# Fitting a nanobody to a peptidylprolyl isomerase

A tryptophan sits among the aromatic side chains that line the binding pocket of this target, a eukaryotic peptidylprolyl isomerase.

Target sequence: MGVTKTIIKEGSGEKPKPGQTVVIEYTGWLKDASKSDKKGNKFDSSVGRGDFEVKIGVGQVIRGWDEGVTQMRVGEKATLDISRLNSPGTDSMPSDFGYGARGFPGHIPANADLMFDVELKDLK

Starting nanobody: EVQLVESGGGVVQPGGSLRLSCAASGFNFGADTMAWYRQAAGIERELIASILSVNNTFYVDSVKGRFTISRDNSENTMYLQMNSLRAEDTGLYYCARYSLLRVNTNYWGQGTLVTVSS

Predicted complex (target, then binder):
């Protein structure tokens, strides 16, 4: 398991506390090591569709987001490089049994590595 | 609050068609993944089709080529066009909202019943 954050644009605000609602714009790709930016097929995006809001740091999103986004400051834009392989508890996360550890049929392979661009716009 | 309301179910003969609708409210419909599940008697609810916010679609093999999922973000409505219906398609059809990012994201409607019988 692991997430590597690379800053695209520095933020100046606070970091989210666990349980706080974050307001985020994101795009997600399957990781493709053959690409220079490692961004393979796009599978999800909030761009142009309204911002994504969620309580962060409390298991309401995939672990790579809980770990990566809690290190971001408001105003920051970053790339999260997320491995979903073989972490303790990954196969035992009940909420993901329909698609989590097995991926999402037709869209995301089981145990796929993911690339996200994330902009932390606000905290609530 | 999230609300999902299915409609369009009914009784049809084998080979017939139905179009199901799912009216959604209480969330940013265009930003979320939407899906159709079905539950036949004595069987667990199963995913049959999904559509991502980026409009990629997925179908299970048993419905591929016969069913078409679509969405109209201006009307906050998802559809399932079901053609060439078979007896094994009989069941309760649910629309669902979820995200590949969100854990525990399946919000469900009440379901709409589809009965395929000769």
């Amino acid at each position: 398991m692991g997430v590597t954050k690379t800053i695209i644009k520095e933020g100046s605000g606070e970091k989210p506390k666990p349980g706080q609602t974050v307001v985020i714009e994101y795009t997600g790709w399957l990781k493709d090591a053959s690409k220079s930016d490692k961004k393979g097929n796009k599978f999800d995006s909030s761009v142009g569709r309204g911002d994504f809001e969620v309580k962060i740091g409390v298991g309401q999103v995939i672990r790579g987001w809980d770990e990566g986004v809690t290190q971001m400051r408001v105003g920051e834009k970053a790339t999260l490089d997320i491995s979903r392989l073989n972490s303790p508890g990954t196969d035992s996360m009940p909420s993901d049994f329909g698609y989590g550890a097995r991926g999402f049929p037709g869209h995301i392979p089981a145990n796929a590595d993911l690339m996200f661009d994330v902009e932390l716009k606000d905290l609530k | 609050e999230v609300q999902l309301v299915e409609s369009g179910g009914g009784v049809v003969q084998p080979g017939g068609s139905l179009r199901l609708s799912c009216a959604a409210s209480g969330f940013n419909f265009g930003a979320d993944t939407m899906a159709w599940y079905r539950q036949a008697a004595g069987i667990e609810r199963e995913l049959i089709a999904s559509i991502l916010s980026v409009n990629n679609t997925f179908y299970v093999d048993s419905v591929k080529g016969r069913f078409t999922i679509s969405r109209d973000n201006s009307e906050n409505t998802m559809y399932l066009q079901m053609n060439s219906l078979r007896a094994e398609d009989t069941g309760l059809y649910y629309c669902a909202r979820y995200s590949l990012l969100r854990v525990n994201t399946n919000y469900w409607g009440q379901g709409t019943l589809v009965t395929v019988s000769s």

All structures and effects described here are predictions from a structural model, plausible but unverified by experiment. Numbering runs sequentially along each chain, without an antibody scheme.

The tryptophan is target W65. The binder's CDR3 loop reaches it with L101, while CDR2 lies against target F43, D44 and H107, and CDR1 meets target R49. Each round mutates the parent, the best design so far. Residues belong to the binder unless marked as the target's.

## CDR3 and the flanking CDR2 loop

Problem: F58 in CDR2 rests on target P105, G106 and H107, while S99 in CDR3 grazes target F52. What does F58Y+S99L do?

Solution: It is predicted to diminish binding, so the parent stays. No reliable pose emerges to show which mutation is responsible.

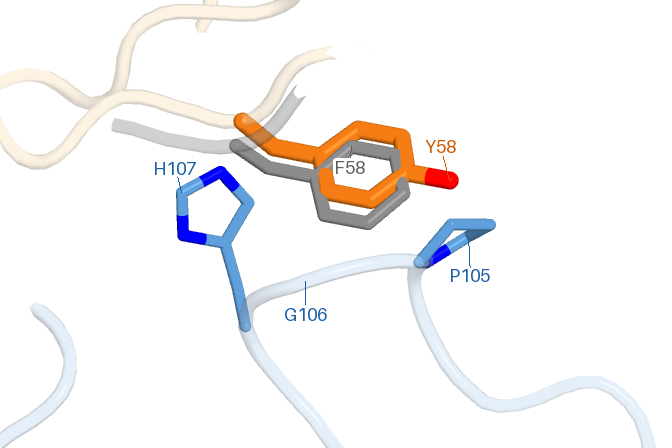
F58Y beside target P105, G106 and H107, with the old side chain gray, the new one orange and target residues blue. Throughout, dashed lines are the polar contacts of just the one model drawn; the description keeps to bonds found in a majority of the models.

Problem: V103 in CDR3 touches target Q60 and V61, sharing a backbone hydrogen bond with the former. How does V103Y fare?

Solution: Predicted binding is about the same, and valine stays. Tyrosine lies against target V61 and I62 and keeps the backbone bond, which may explain the tolerance.

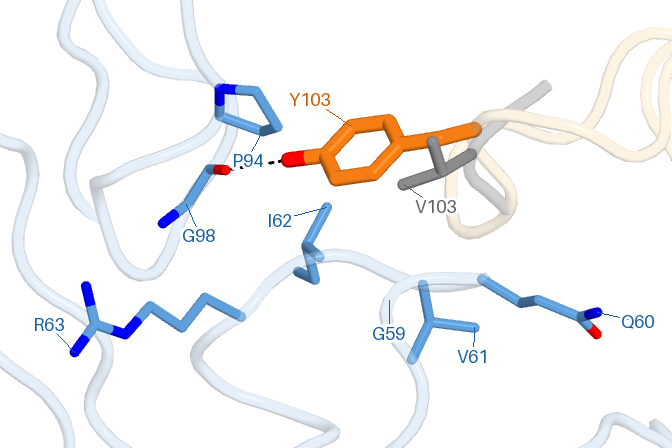
V103Y near target Q60, V61 and I62.

Problem: N55 in CDR2 brushes target R49. R102 in CDR3 leans on target F52 and hydrogen-bonds to the backbone of target E53. What follows from N55D+R102Y?

Solution: The pair is expected to diminish binding and is dropped. It makes the binder more negative, but the pose is too uncertain to supply an explanation.

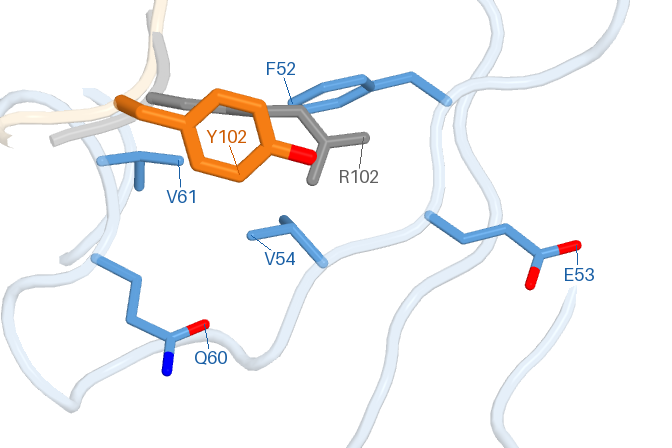
R102Y near target F52, E53 and V54.

Problem: N106 in CDR3 has no steady contact with the target. Does N106F matter?

Solution: It is predicted to boost binding greatly and gives the new parent. F106 meets target M93, and N56 gains a hydrogen bond to the backbone of target K42. The ring probably covers nonpolar surface that asparagine leaves unused.

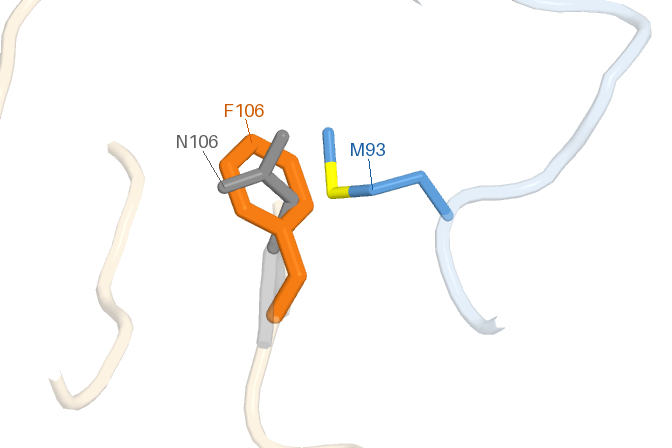
N106F beside target M93, with the old binder laid onto the new pose.

Problem: G30 in CDR1 skims target R49, and F106 rests on target M93. What about G30L+F106P?

Solution: Predicted binding diminishes sharply, so the parent stands. There is no dependable pose. Losing the ring could be costly, as could restricting either loop's backbone.

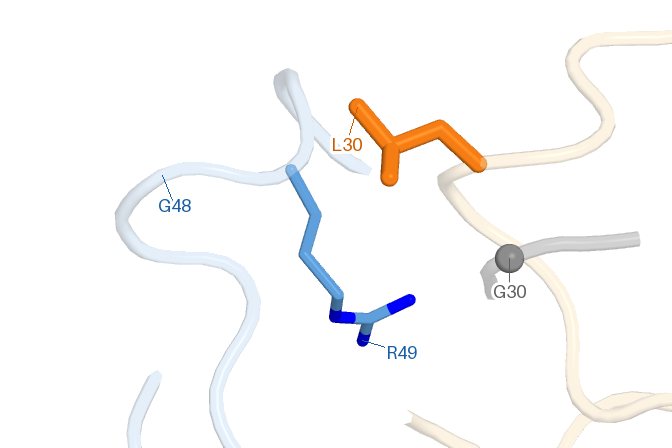
G30L near target G48 and R49.

Problem: Y98 in CDR3 lies against target F104. What does Y98E change?

Solution: It is predicted to diminish binding greatly and is discarded. Glutamate still touches target F104 and forms a salt bridge with target R102, while N56 loses its hydrogen bond. The charge pair apparently cannot replace aromatic packing.

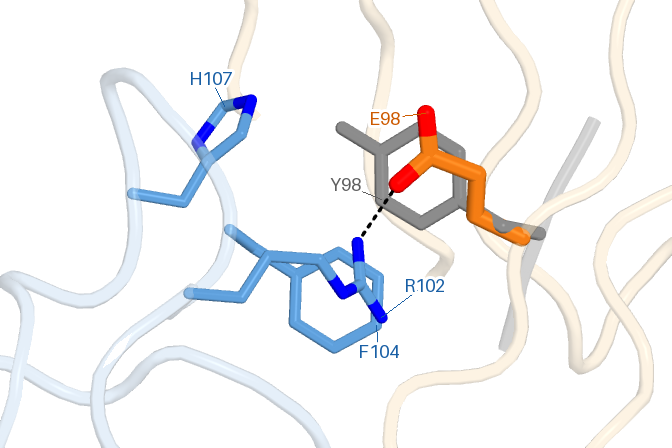
Y98E among target R102, F104 and H107.

## The rim around target D44 and R49

Problem: S53 in CDR2 hydrogen-bonds to target D44. How does S53H compare?

Solution: Modelled binding diminishes, and serine stays. Histidine finds no steady partner, and despite gains elsewhere, L52, V54 and N56 each lose a contact. The ring may be too bulky for this stretch of the loop.

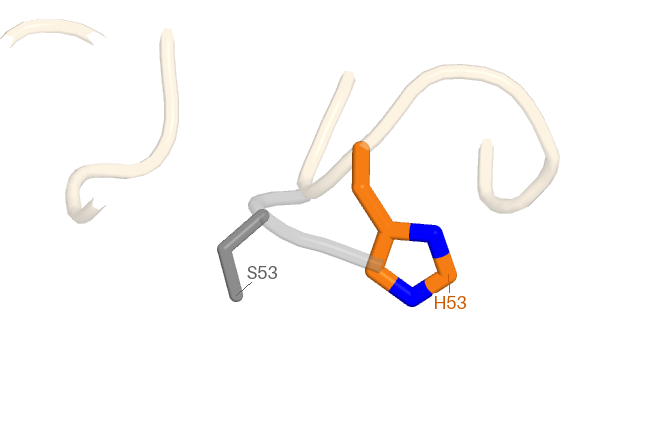
S53H, with the old binder laid onto the new pose and no target residue close enough to draw.

Problem: A31 in CDR1 lightly touches target R49, and S99 now grazes target F104. What comes of A31Q+S99F?

Solution: The pair is expected to diminish binding severely and is set aside. Q31 only brushes target R49 and G50. F99 reaches target F52, but V103 loses target V61 and N56 loses its hydrogen bond. Added bulk may disturb CDR3, though neither mutation is tested alone.

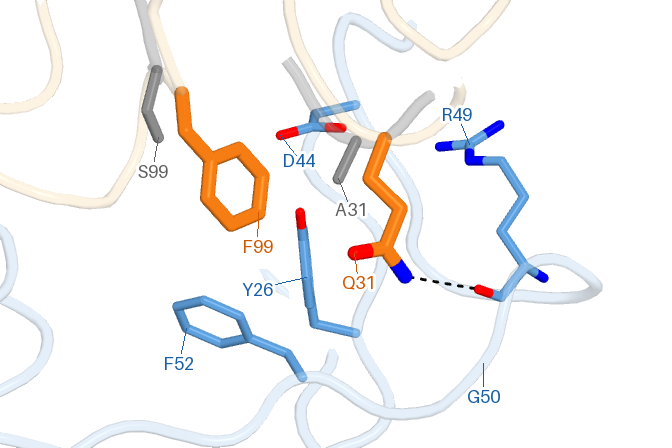
A31Q+S99F near target R49, G50 and F52.

Problem: With A31 still at the edge of target R49, what does A31L do?

Solution: It is predicted to boost binding and is carried forward. Leucine settles against target S46, R49 and F52, and F58 picks up target P105. The larger nonpolar side chain likely fills space that alanine leaves open.

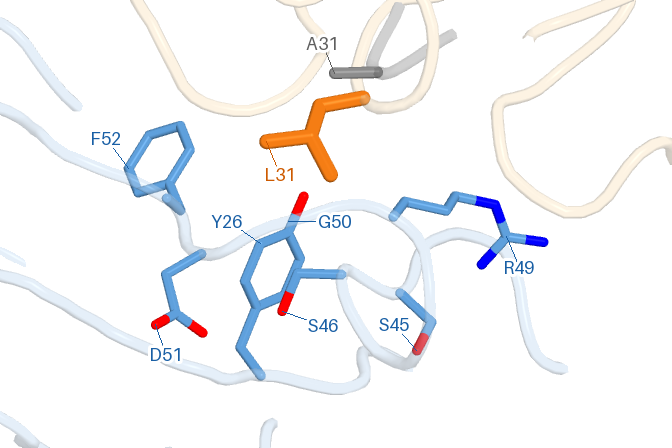
A31L beside target S46, R49 and F52.

Problem: N28 in CDR1 skims target R49, G50 and D51. R102 touches target F52 and V54 and bonds to the backbone of target E53. How does N28Y+R102K fare?

Solution: Computed binding diminishes, leaving the parent in place. Lysine keeps arginine's contacts, and Y28 merely grazes target R49, so the contacts do not clearly explain the loss.

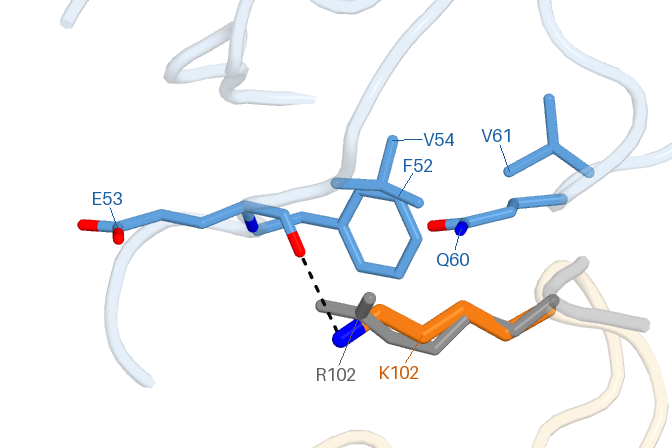
R102K near target F52, E53 and V54.

Problem: In CDR2, S50 hydrogen-bonds to target H107, and S53 to target D44 and, through its own backbone, target R49. What happens with S50G+S53K?

Solution: Binding is predicted to diminish greatly, and both serines stay. G50 loses the hydrogen bond. K53 forms a salt bridge with target D44 but sits near the positive target R49. The pose shifts, and L31 loses target S46 and F52. Crowding, repulsion and the missing bond could all contribute.

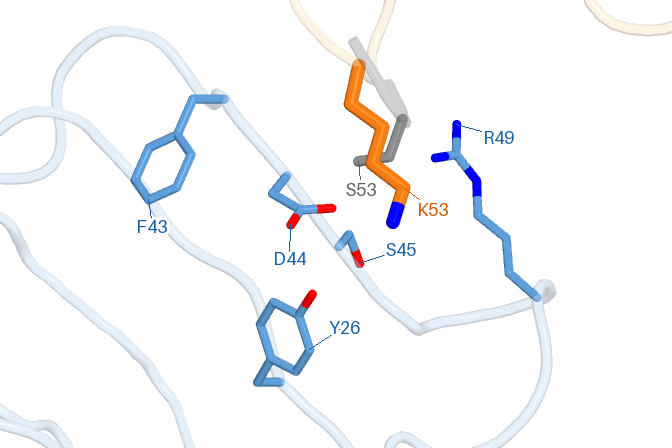
S53K near target D44, S45 and R49.

## The aromatic pocket and its surroundings

Problem: S53 bonds to target D44 and R49, while L101 sits among target Y26, F52, I62, W65 and F116. What does S53T+L101V bring?

Solution: Together they are predicted to boost binding, and this design becomes the parent. T53 keeps both bonds and adds one to the backbone of target S45. V101 retains the aromatic contacts and a backbone bond to target I62, but no longer packs against that residue. Both side chains are beta-branched and may steady their loops, though the credit cannot be divided.

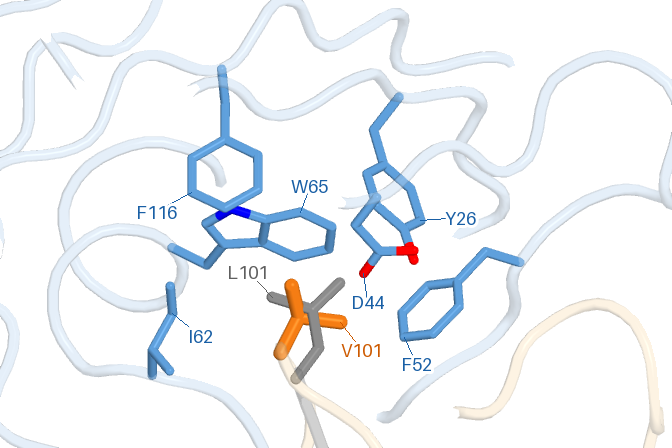
L101V among target Y26, F52, I62, W65 and F116.

Problem: S50 bonds to target H107, and N104 in CDR3 has no steady partner. What is the effect of S50L+N104S?

Solution: The pair diminishes predicted binding and is not kept. L50 trades the hydrogen bond for contact with target F104, S104 brushes target D91, and N56 loses its bond. The added packing may not repay the lost polar contacts.

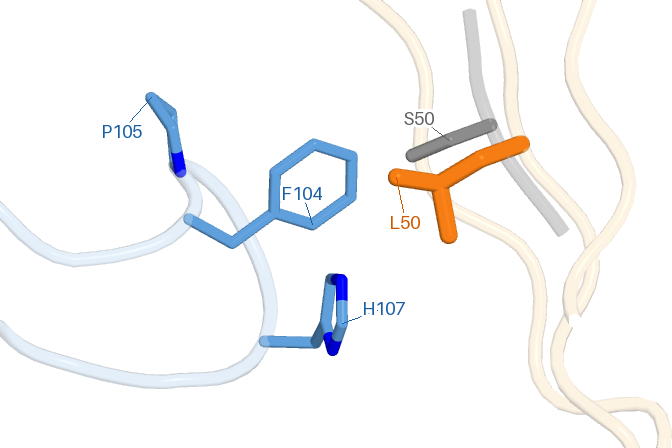
S50L near target F104, P105 and H107.

Problem: V54 in CDR2 lies along target K42 through S45, and F106 now rests on target F97. How does V54H+F106Y turn out?

Solution: It is expected to diminish binding greatly, so the parent holds. Neither new side chain makes steady contact, the pose shifts, and L52 loses target F43 and H107. Added polarity or bulk at either position may be responsible.

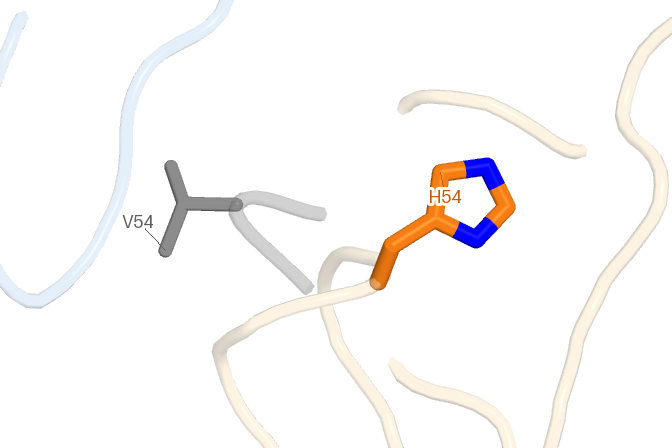
V54H, with the old binder laid onto the new pose and no target residue near enough to show.

Problem: V101 touches target Y26, F52, W65 and F116. What does V101M do in this pocket?

Solution: Methionine is predicted to diminish binding, and valine stays. Every contact at this position survives, and packing against target I62 is added, so contacts alone do not explain the result. Ordering a longer, flexible side chain may carry a cost.

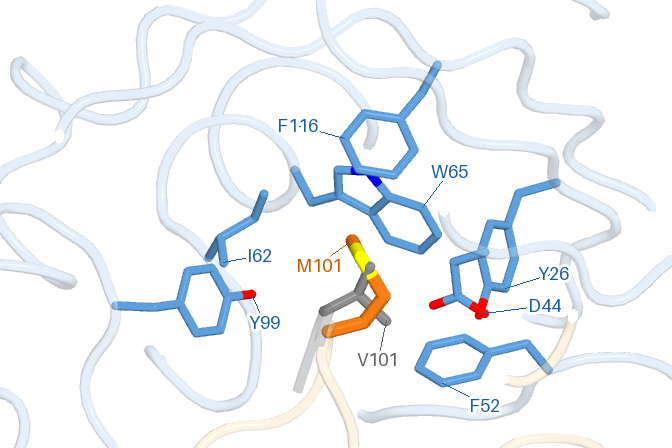
V101M among target Y26, F52, I62, W65 and F116.

Problem: V103 still touches target Q60 and V61. How does V103Y behave in this parent?

Solution: Predicted binding again hardly moves, and the mutation is not adopted. Tyrosine keeps those contacts and the backbone bond while adding target I62, suggesting that extra bulk here offers little.

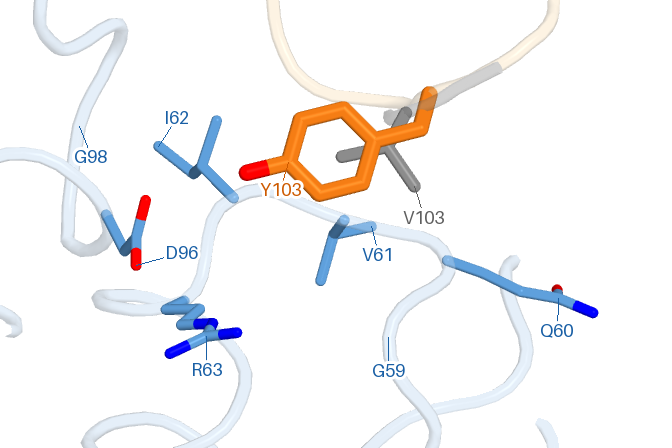
V103Y beside target Q60, V61 and I62.

Problem: G30 makes only glancing contact with target R49. What does G30S change?

Solution: It leaves computed binding essentially unchanged, so glycine stays. Serine touches target R49 and hydrogen-bonds to its backbone, and L31 gains contact with it too. The new bond may simply replace one to water.

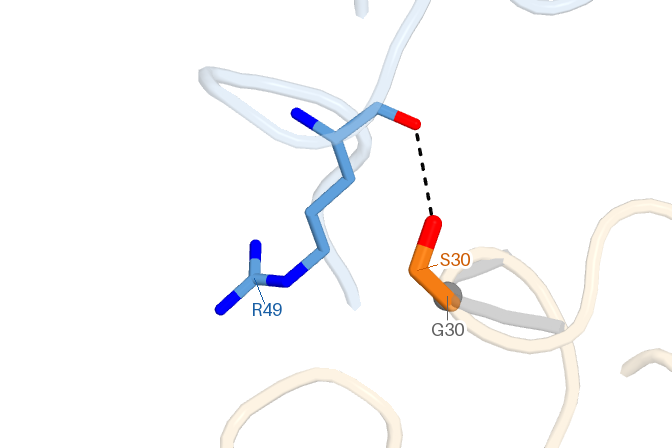
G30S beside target R49.

## What the interface asks of a binder

The best design carries A31L+S53T+L101V+N106F. Together these mutations are predicted to boost binding greatly over the start, with a confidently modelled interface.

Final sequence: EVQLVESGGGVVQPGGSLRLSCAASGFNFGLDTMAWYRQAAGIERELIASILTVNNTFYVDSVKGRFTISRDNSENTMYLQMNSLRAEDTGLYYCARYSLVRVNTFYWGQGTLVTVSS

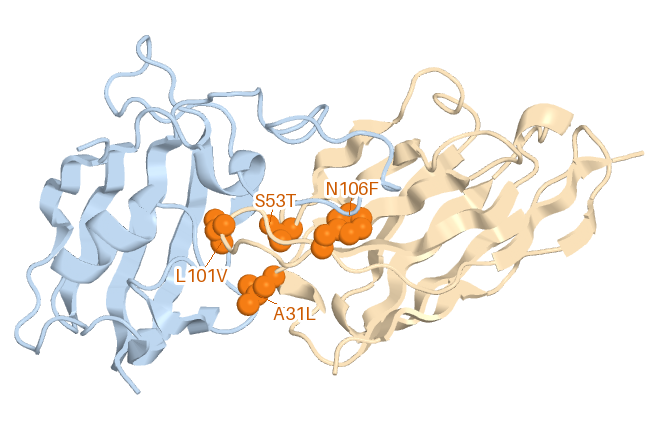
The final complex, with the target pale blue, the binder pale orange and the side chains that differ from the start as orange spheres.

The predictions favor a nonpolar CDR3 held by backbone hydrogen bonds from positions 101 and 103 to target I62 and Q60. Beside target W65, compact valine is preferred to methionine at 101. Y98 and L100 cover target F104. The clearest individual gains come from phenylalanine at 106, which ends up against target F97, and leucine at 31, against target S46 and F52.

Along CDR2, the predictions favor small hydroxyl side chains at 50 and 53, bonding to target H107 and D44, with nonpolar L52, V54 and F58 alongside. They disfavor glutamate at 98 and histidine at 53. Replacing S50, V54, R102 or F106, or enlarging S99, also looks risky, although that evidence comes only from paired mutations. An extra contact or salt bridge does not by itself ensure better predicted binding.